Side-chain substitutions in a nanobody against a bacterial Tudor domain-containing protein

This site on a bacterial Tudor domain-containing protein poses a problem of mixed chemistry. Aromatic and aliphatic side chains lie among charged groups and exposed backbone, spread over strands and loops, so a binder has to cover greasy surface without stranding polar atoms away from water. All structures and binding outcomes described here were computed predictions, and none was measured experimentally.

The target sequence was: MKSLSLAAKAMIMAAACIVPASAMAQEVGDWVLSPWRGSSVFYPGVVESRSGSVITVRFDDGDVETRQADTVVPFDWQAGSRISCAWSDGKWYKATIRSIAADGYTMQIRYDDDGTVENTNTGRCRTR

The starting nanobody was: ELQLVESGGGLVQAGGSLTVSCAASGFDFSLYAMGWSRQAPGKERELVAMIRGMTIKFYADTVEGRFTISRDNAKNTLYLQMNSLKPEDTAMYYCVAIDAYKIASPNEDDYYWGQGTQVTVSG

The two are predicted to dock like this:
């Protein structure tokens, strides 16, 4: 079965209005989701610099890493996004974003397991 | 030196529309998250919109669906289109800027502010 179906081609054609945003995820100043070192989960960060195919990502928690530009994807979190966040005990728990504040950094989340609502930020959360 | 100069404020009737602009200079515009804050008389400042990168936008609940933030990096200009204006939108509107990579751990002093433009909505 081919991975590039007619629906995928139609999505590319329909995304003539959105493709530029996805294609530009590696531009300096762009907000992205990136692995940290060898991680399978992705962390939010900003493309700080670019040289050819190599970018430097400054993560929202302050860490910095140089990696290939094609290893990151556009930041796409919004209300309803299913993520994982660090609780005060230092452990990661499944959560759902309730809102992202106007500053684009602070968030209200609800933990899936017990329904606790917490105010946190993008630097304390990651993909699942 | 980093400068932010707002313009486009004025008096508008409730239900009307207005666009405010912010001309930026003295820094690499593309490397900054840009936004709008407002302060009504007797109230605290409220961050109403932020754009991170070229297209990722955030809004306060009080304006979502009515206001649209945008930027033009070629002109070093930030915009706020305000539709369906209400008297409670009356405020001084300030352009704000923060280095894109400082937004993840912002101190109060990391934000740069313009002098503001007054928007008055008559009901």
């Amino acid at each position: 079965m081919k991975s590039l179906s007619l629906a995928a081609k139609a999505m590319i054609m329909a995304a003539a209005c959105i493709v530029p945003a996805s294609a530009m995820a590696q531009e300096v100043g762009d907000w992205v989701l990136s692995p940290w070192r060898g991680s399978s989960v992705f962390y939010p960060g900003v493309v700080e610099s670019r040289s050819g195919s190599v970018i430097t990502v400054r993560f929202d928690d302050g860490d910095v890493e140089t990696r290939q530009a094609d290893t990151v994807v556009p930041f796409d979190w919004q209300a309803g996004s299913r993520i994982s966040c660090a609780w005060s005990d230092g452990k990661w728990y499944k959560a759902t974003i309730r809102s992202i504040a106007a500053d684009g950094y602070t968030m209200q989340i609800r933990y899936d397991d017990d329904g606790t609502v917490e105010n946190t930020n993008t630097g304390r959360c990651r993909t699942r | 030196e980093l400068q932010l100069v707002e313009s486009g404020g004025g008096l508008v009737q409730a239900g009307g529309s207005l666009t405010v602009s912010c001309a930026a200079s003295g820094f690499d515009f593309s490397l900054y998250a840009m936004g709008w804050s407002r302060q009504a008389p007797g109230k605290e400042r409220e961050l109403v919109a932020m754009i991170r990168g070229m297209t990722i936008k955030f809004y306060a609940d009080t304006v979502e669906g009515r206001f649209t933030i945008s930027r033009d990096n070629a002109k070093n200009t930030l915009y706020l289109q305000m539709n369906s204006l209400k008297p409670e939108d009356t405020a001084m509107y300030y352009c704000v800027a923060i280095d894109a990579y400082k937004i993840a751990s912002p101190n109060e002093d990391d934000y740069y502010w313009g002098q503001g433009t007054q928007v008055t909505v008559s009901g």

Residues are numbered sequentially along each chain, without an antibody numbering scheme. Each step was made on the best variant so far, the working design, and compared with it.

The first step was R52L in CDR2. The arginine lay against target W31 and G104, hydrogen-bonded to that glycine's backbone and formed a salt bridge with target D60. The variant underperformed in silico and was set aside. It could not be placed reliably on the target, but leucine's inability to make either polar interaction was a plausible cause.

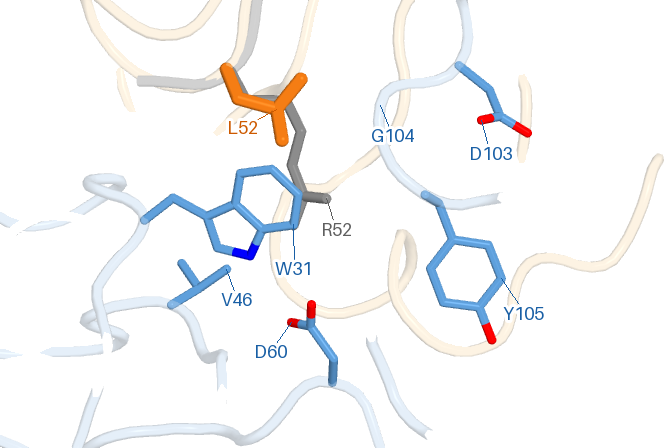
R52L near target W31, D60 and G104, with the old side chain gray, the new one orange and target residues blue. These views use one predicted model apiece and draw its polar contacts as dashes; some don't hold up in repeat predictions, and the text doesn't count them.

Next came A104G in CDR3, where the alanine touched target D60 and Y105 and made a backbone hydrogen bond to the latter. The predicted gain was large, and this became the working design. The glycine only grazed Y105, and binder P106 lost its contact with that ring, so the contacts did not explain the gain. Glycine may have relieved crowding or allowed a more comfortable backbone conformation.

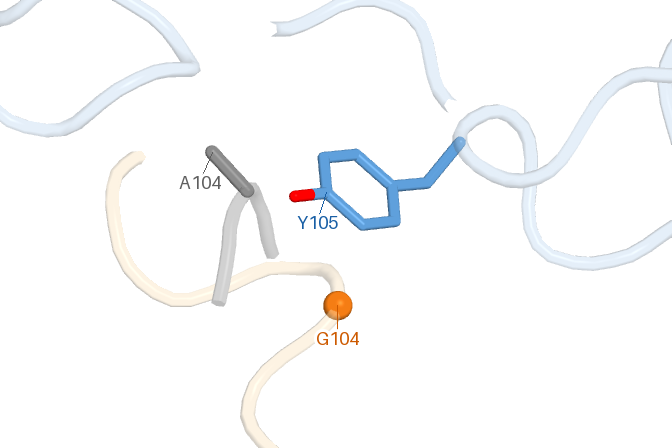
Binder A104G beside target Y105.

M50Y replaced a CDR2 methionine that rested against target D103. It underperformed badly in silico, and methionine stayed. No trustworthy pose emerged, leaving only the suspicion that a rigid ring fitted poorly where a flexible chain had been.

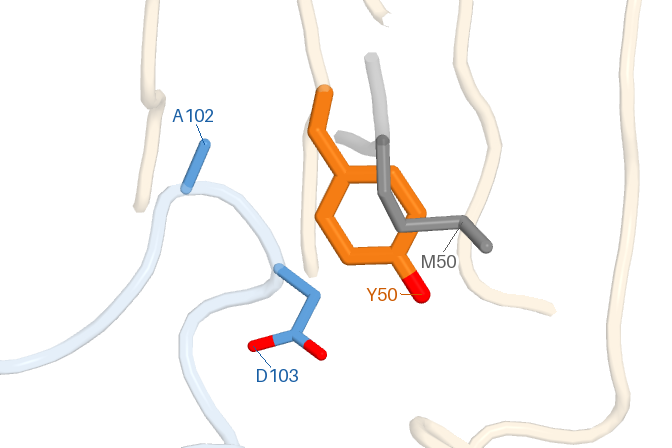
M50Y with target A102 and D103.

The fourth step combined S30R in CDR1, I56T in CDR2 and Y101F in CDR3. On the target, the serine brushed V28 and G29, the isoleucine met W31 and F75, and the tyrosine lay against V46 and R58. Together the substitutions outperformed the working design in silico, and all were carried forward. The arginine now leaned on V28, the threonine kept both aromatic partners, and the phenylalanine reached target E48 as well as V46 and R58. Fuller packing may have helped, though no single substitution could be credited.

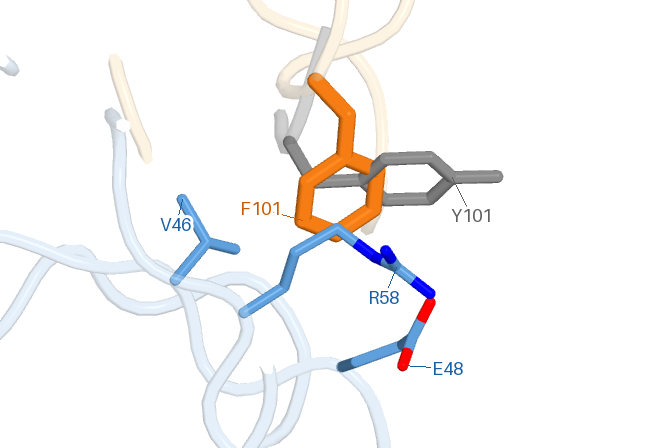
Y101F among target V46, E48 and R58.

T56Q then changed the new threonine, which sat against target W31 and F75. This brought a predicted gain and was kept. Glutamine retained both contacts and added a hydrogen bond to the F75 backbone. Its methylenes probably supplied the packing while carrying the amide far enough to find a main-chain partner.

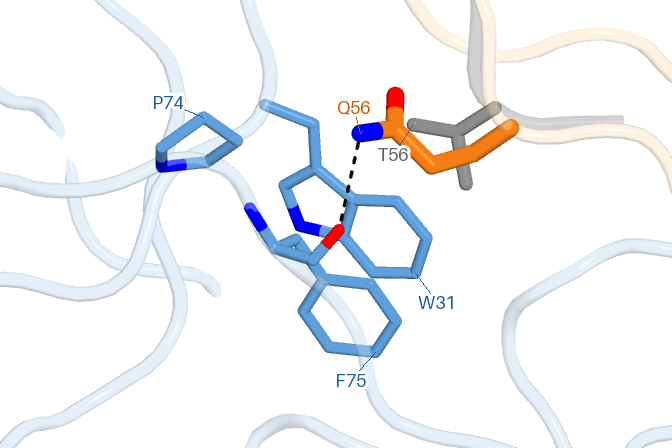
T56Q with target W31, P74 and F75.

The sixth step joined F58H in CDR2 with I103M and G104K in CDR3. The phenylalanine covered target W31, I100, A102 and G104, while the binder's isoleucine pressed on target Y105 and its glycine skimmed it. A large predicted loss followed, and the set was dropped. Histidine gave up W31, methionine made only glancing contacts, and binder R52 came away from target G104. Lysine gained target D60 and Y105, apparently without offsetting the disturbance in CDR2, although the individual effects could not be separated.

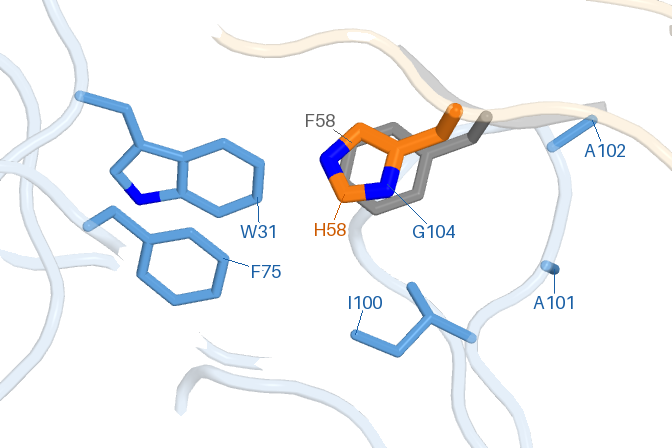
F58H near target W31, I100, A102 and G104.

M50Y was then tried in the updated working design, whose methionine still touched target D103. It underperformed by a wide margin in silico. The tyrosine kept the D103 contact, but binder Q56 no longer packed against target F75. Taken with the earlier tyrosine variant, this suggested that the ring was hard to accommodate without shifting other parts of CDR2.

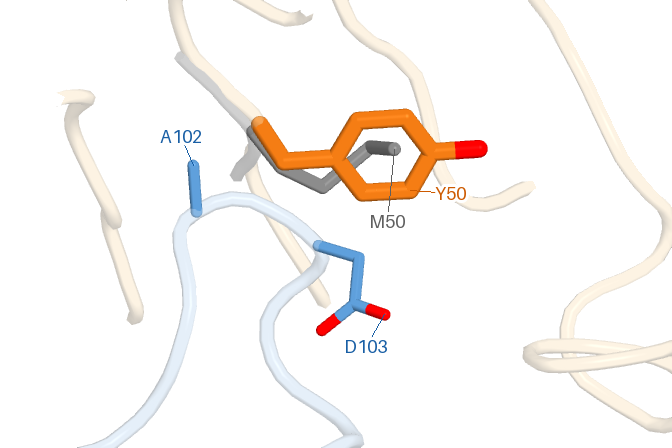
M50Y beside target A102 and D103.

F58M on its own removed the ring that spanned target W31, I100, A102 and G104. The result was a large predicted loss. Methionine held the last three but missed W31, and the binder lost both the R52 salt bridge and the Q56 hydrogen bond. New contacts, from binder G53 to the target G29 backbone and from binder I103 to target D103, did not compensate. The ring probably helped hold its polar neighbours in register.

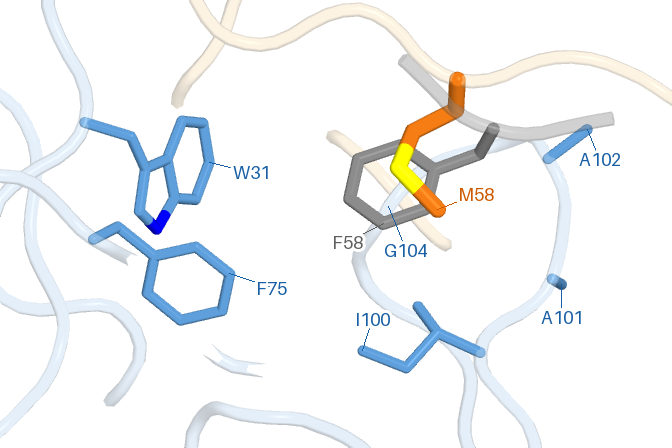
F58M with target W31, F75, I100, A102 and G104.

In the ninth step, M50K and Y59H in CDR2 accompanied F101H in CDR3. The methionine had contacted target D103, the tyrosine had just reached A102, and the phenylalanine had covered V46, E48 and R58. This variant underperformed severely in silico, and its placement was too uncertain to read contacts from. Making hydrophobic positions polar may have cost packing, but the blame could not be apportioned.

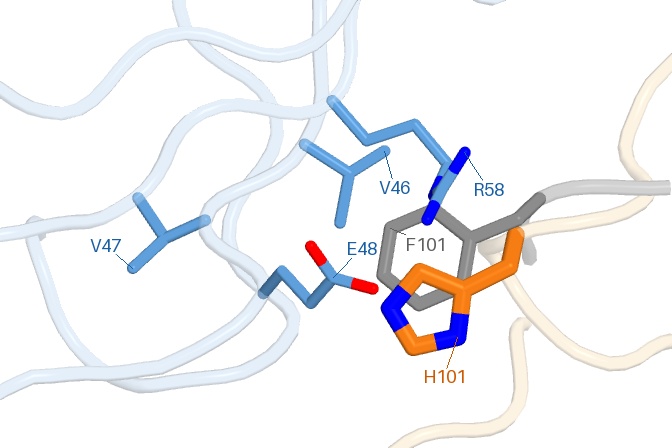
F101H near target V46, E48 and R58.

L31V in CDR1 was then combined with R52M and F101I. The leucine touched target V28, the arginine engaged target W31, D60 and G104, and the phenylalanine lay across target V46, E48 and R58. The predicted loss was large. Valine kept V28, but methionine retained only W31 and isoleucine missed V46, while binder R30, Q56 and A100 also shed contacts. Losing the arginine's polar interactions was a likely contributor, given the first step.

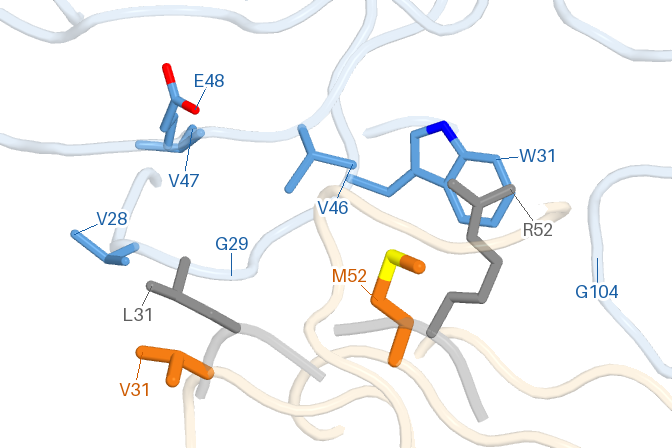
R52M and L31V with target V28, W31 and G104.

R52F put an aromatic ring in place of the arginine that lay on target W31 and bonded to target D60 and G104. In silico it underperformed heavily. Phenylalanine kept only W31, and binder Q56 slipped off target F75, although binder G53 and M54 gained backbone hydrogen bonds to target G29 and D30. Every hydrophobic replacement had now fared poorly, implying that the position needed the charge and hydrogen bonding of the guanidinium.

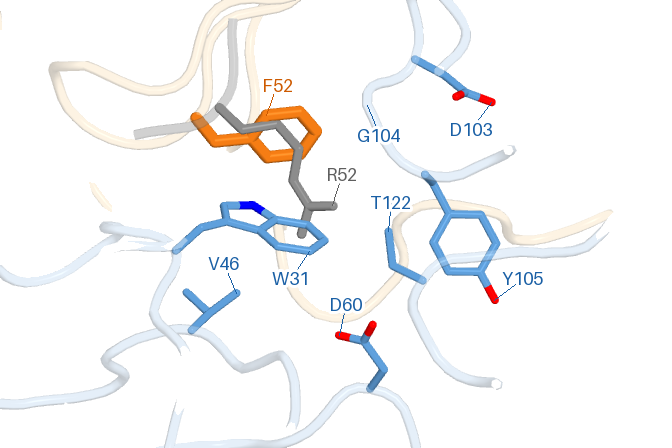
R52F among target W31, D60 and G104.

The twelfth step, G104D, gave a side chain to the binder glycine that hardly reached target Y105. It produced a predicted loss, so glycine remained. Aspartate packed against Y105 and made a backbone hydrogen bond to it, while binder Q56 lost its packing with target F75. As with alanine, closer contact here brought no benefit, perhaps because the loop lost freedom. Repulsion from nearby target D60 may have added to the cost.

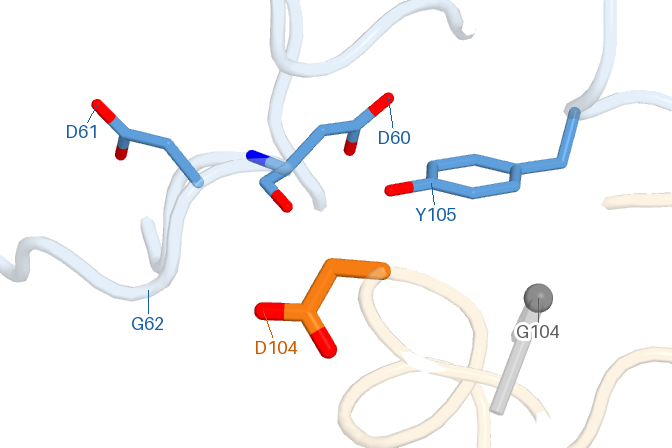
Binder G104D with target D60, D61 and Y105.

Y59E altered a CDR2 tyrosine that had only marginal contact with target A102. The variant underperformed in silico. Glutamate was just as peripheral, so the contacts offered no explanation, though extra negative charge might have been unwelcome near an already acidic site.

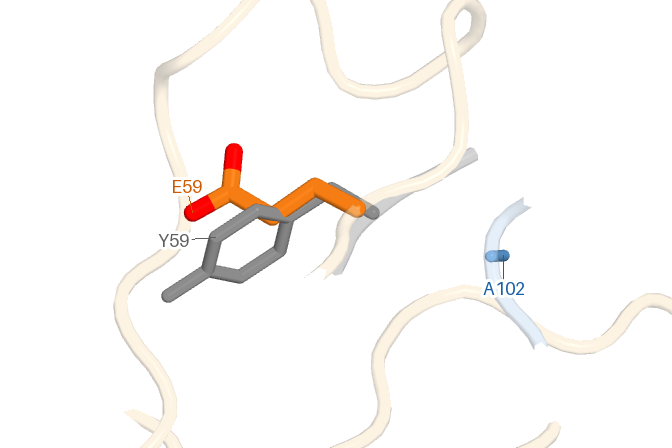
Y59E beside target A102.

Q56M, F58H and G104L came together next. The glutamine touched target W31 and bonded to the F75 backbone, the phenylalanine bridged W31 and the segment around target A102, and the glycine grazed target Y105. The combination gave a large predicted loss. Methionine lacked the hydrogen bond, histidine kept the phenylalanine's partners, and leucine reached target D60, D61 and Y105, while binder R52 stopped packing against target G104. The missing bond and the added bulk in CDR3 were both plausible causes, and histidine could not be cleared.

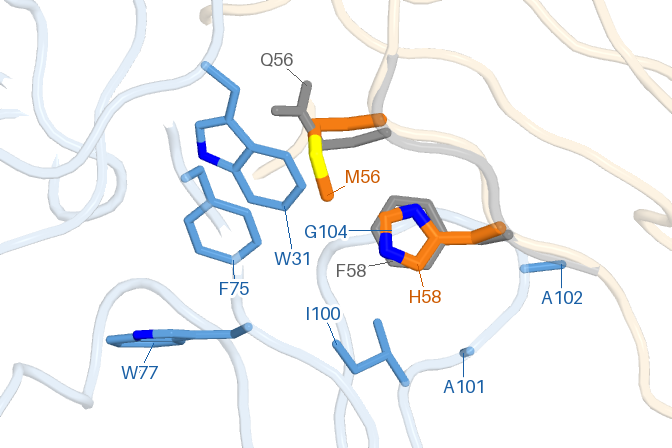
F58H and Q56M with target W31, F75, I100 and A102.

I103L moved the branch point of a CDR3 side chain resting on target Y105. Predicted binding was essentially unchanged, and isoleucine was retained. Leucine made the same contact, suggesting that the tyrosine accepted either aliphatic shape.

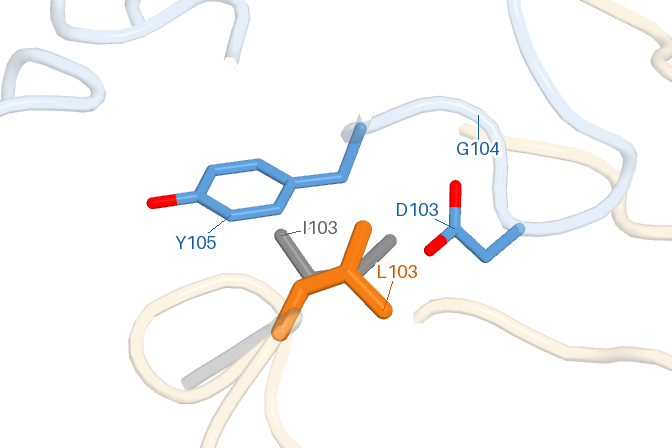
Binder I103L near target D103, G104 and Y105.

The sixteenth step grouped R30T with A100V and G104F in CDR3. The arginine leaned on target V28, the alanine sat against target V46, and the glycine skimmed target Y105. The variant greatly underperformed in silico. Threonine and valine scarcely reached their partners, whereas phenylalanine spread over target W31, V46, D60 and Y105. Binder R52 lost its salt bridge and hydrogen bond, possibly because the new ring intruded on its site, although that substitution was not tested alone.

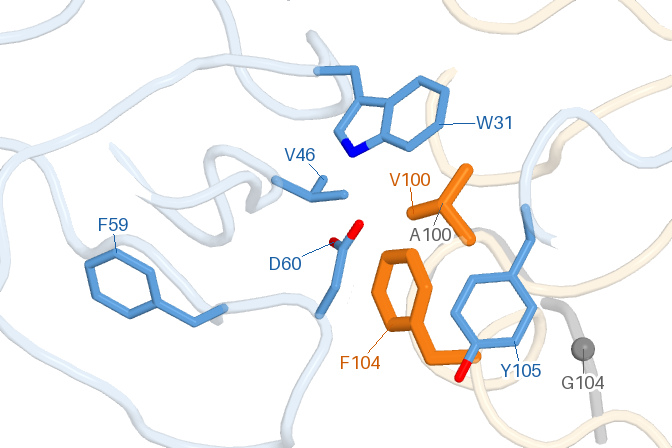
Binder G104F and A100V with target W31, V46, D60 and Y105.

F58R placed a charge where the binder's phenylalanine met target W31, I100, A102 and G104. Here the predicted loss was large. Like methionine, arginine kept the other partners but lost W31, and an added contact between binder I103 and target D103 did not make up for it. A flexible, charged chain seemed a poor match for this largely nonpolar patch.

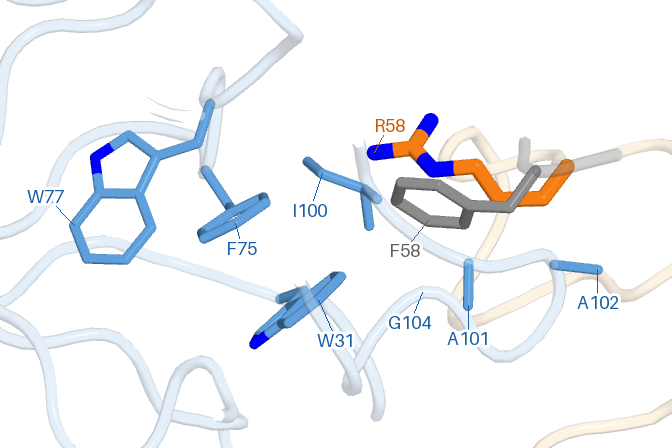
Binder F58R among target W31, I100, A102 and G104.

Q56M alone replaced the glutamine that lay against target W31 and F75 and bonded to the F75 backbone. It underperformed in silico, and glutamine stayed. Methionine preserved the packing with both rings but not the hydrogen bond, supporting the inference that the amide was what set glutamine apart.

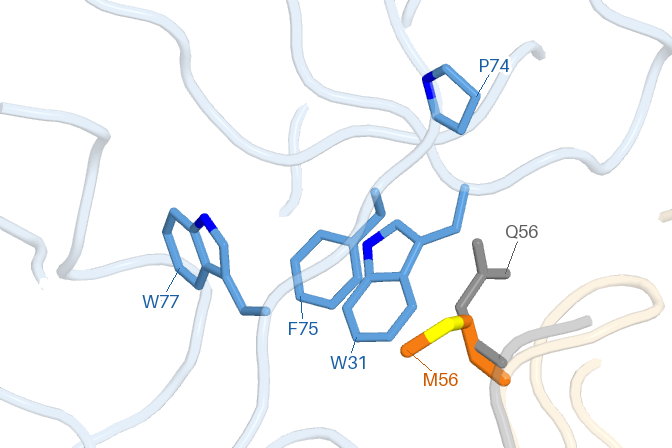
Q56M with target W31, P74 and F75.

The best design overall carried S30R, I56Q, Y101F and A104G. It far outperformed the starting nanobody in silico, and its interface was modelled with confidence.

Its sequence was: ELQLVESGGGLVQAGGSLTVSCAASGFDFRLYAMGWSRQAPGKERELVAMIRGMTQKFYADTVEGRFTISRDNAKNTLYLQMNSLKPEDTAMYYCVAIDAFKIGSPNEDDYYWGQGTQVTVSG

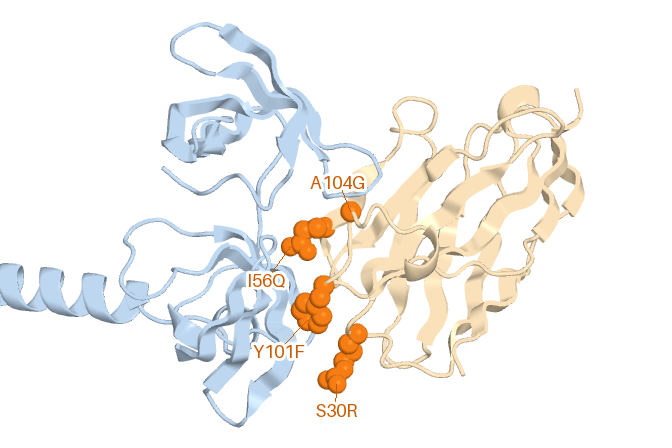
The final complex, with the target pale blue, the binder pale orange and side chains that differ from the start as orange spheres.

The predictions favored an interface carried by CDR2 around target W31. That meant arginine at binder position 52 to pair with target D60 and the target G104 backbone, phenylalanine at 58 to span target W31 and I100, and glutamine at 56 to combine packing with a bond to the target F75 backbone. Flexible methionine was preferred at binder position 50, and glycine at 104. Around this core, binder R30 and L31 covered target V28, and binder A100 and F101 covered target V46, though their separate contributions were unresolved. Either isoleucine or leucine at binder position 103 suited target Y105.

The predictions disfavored hydrophobic replacements for binder R52, methionine or arginine at 58, tyrosine at 50 and glutamate at 59. They also ran against every variant with a side chain at binder position 104, even though those side chains touched more of the target than glycine did.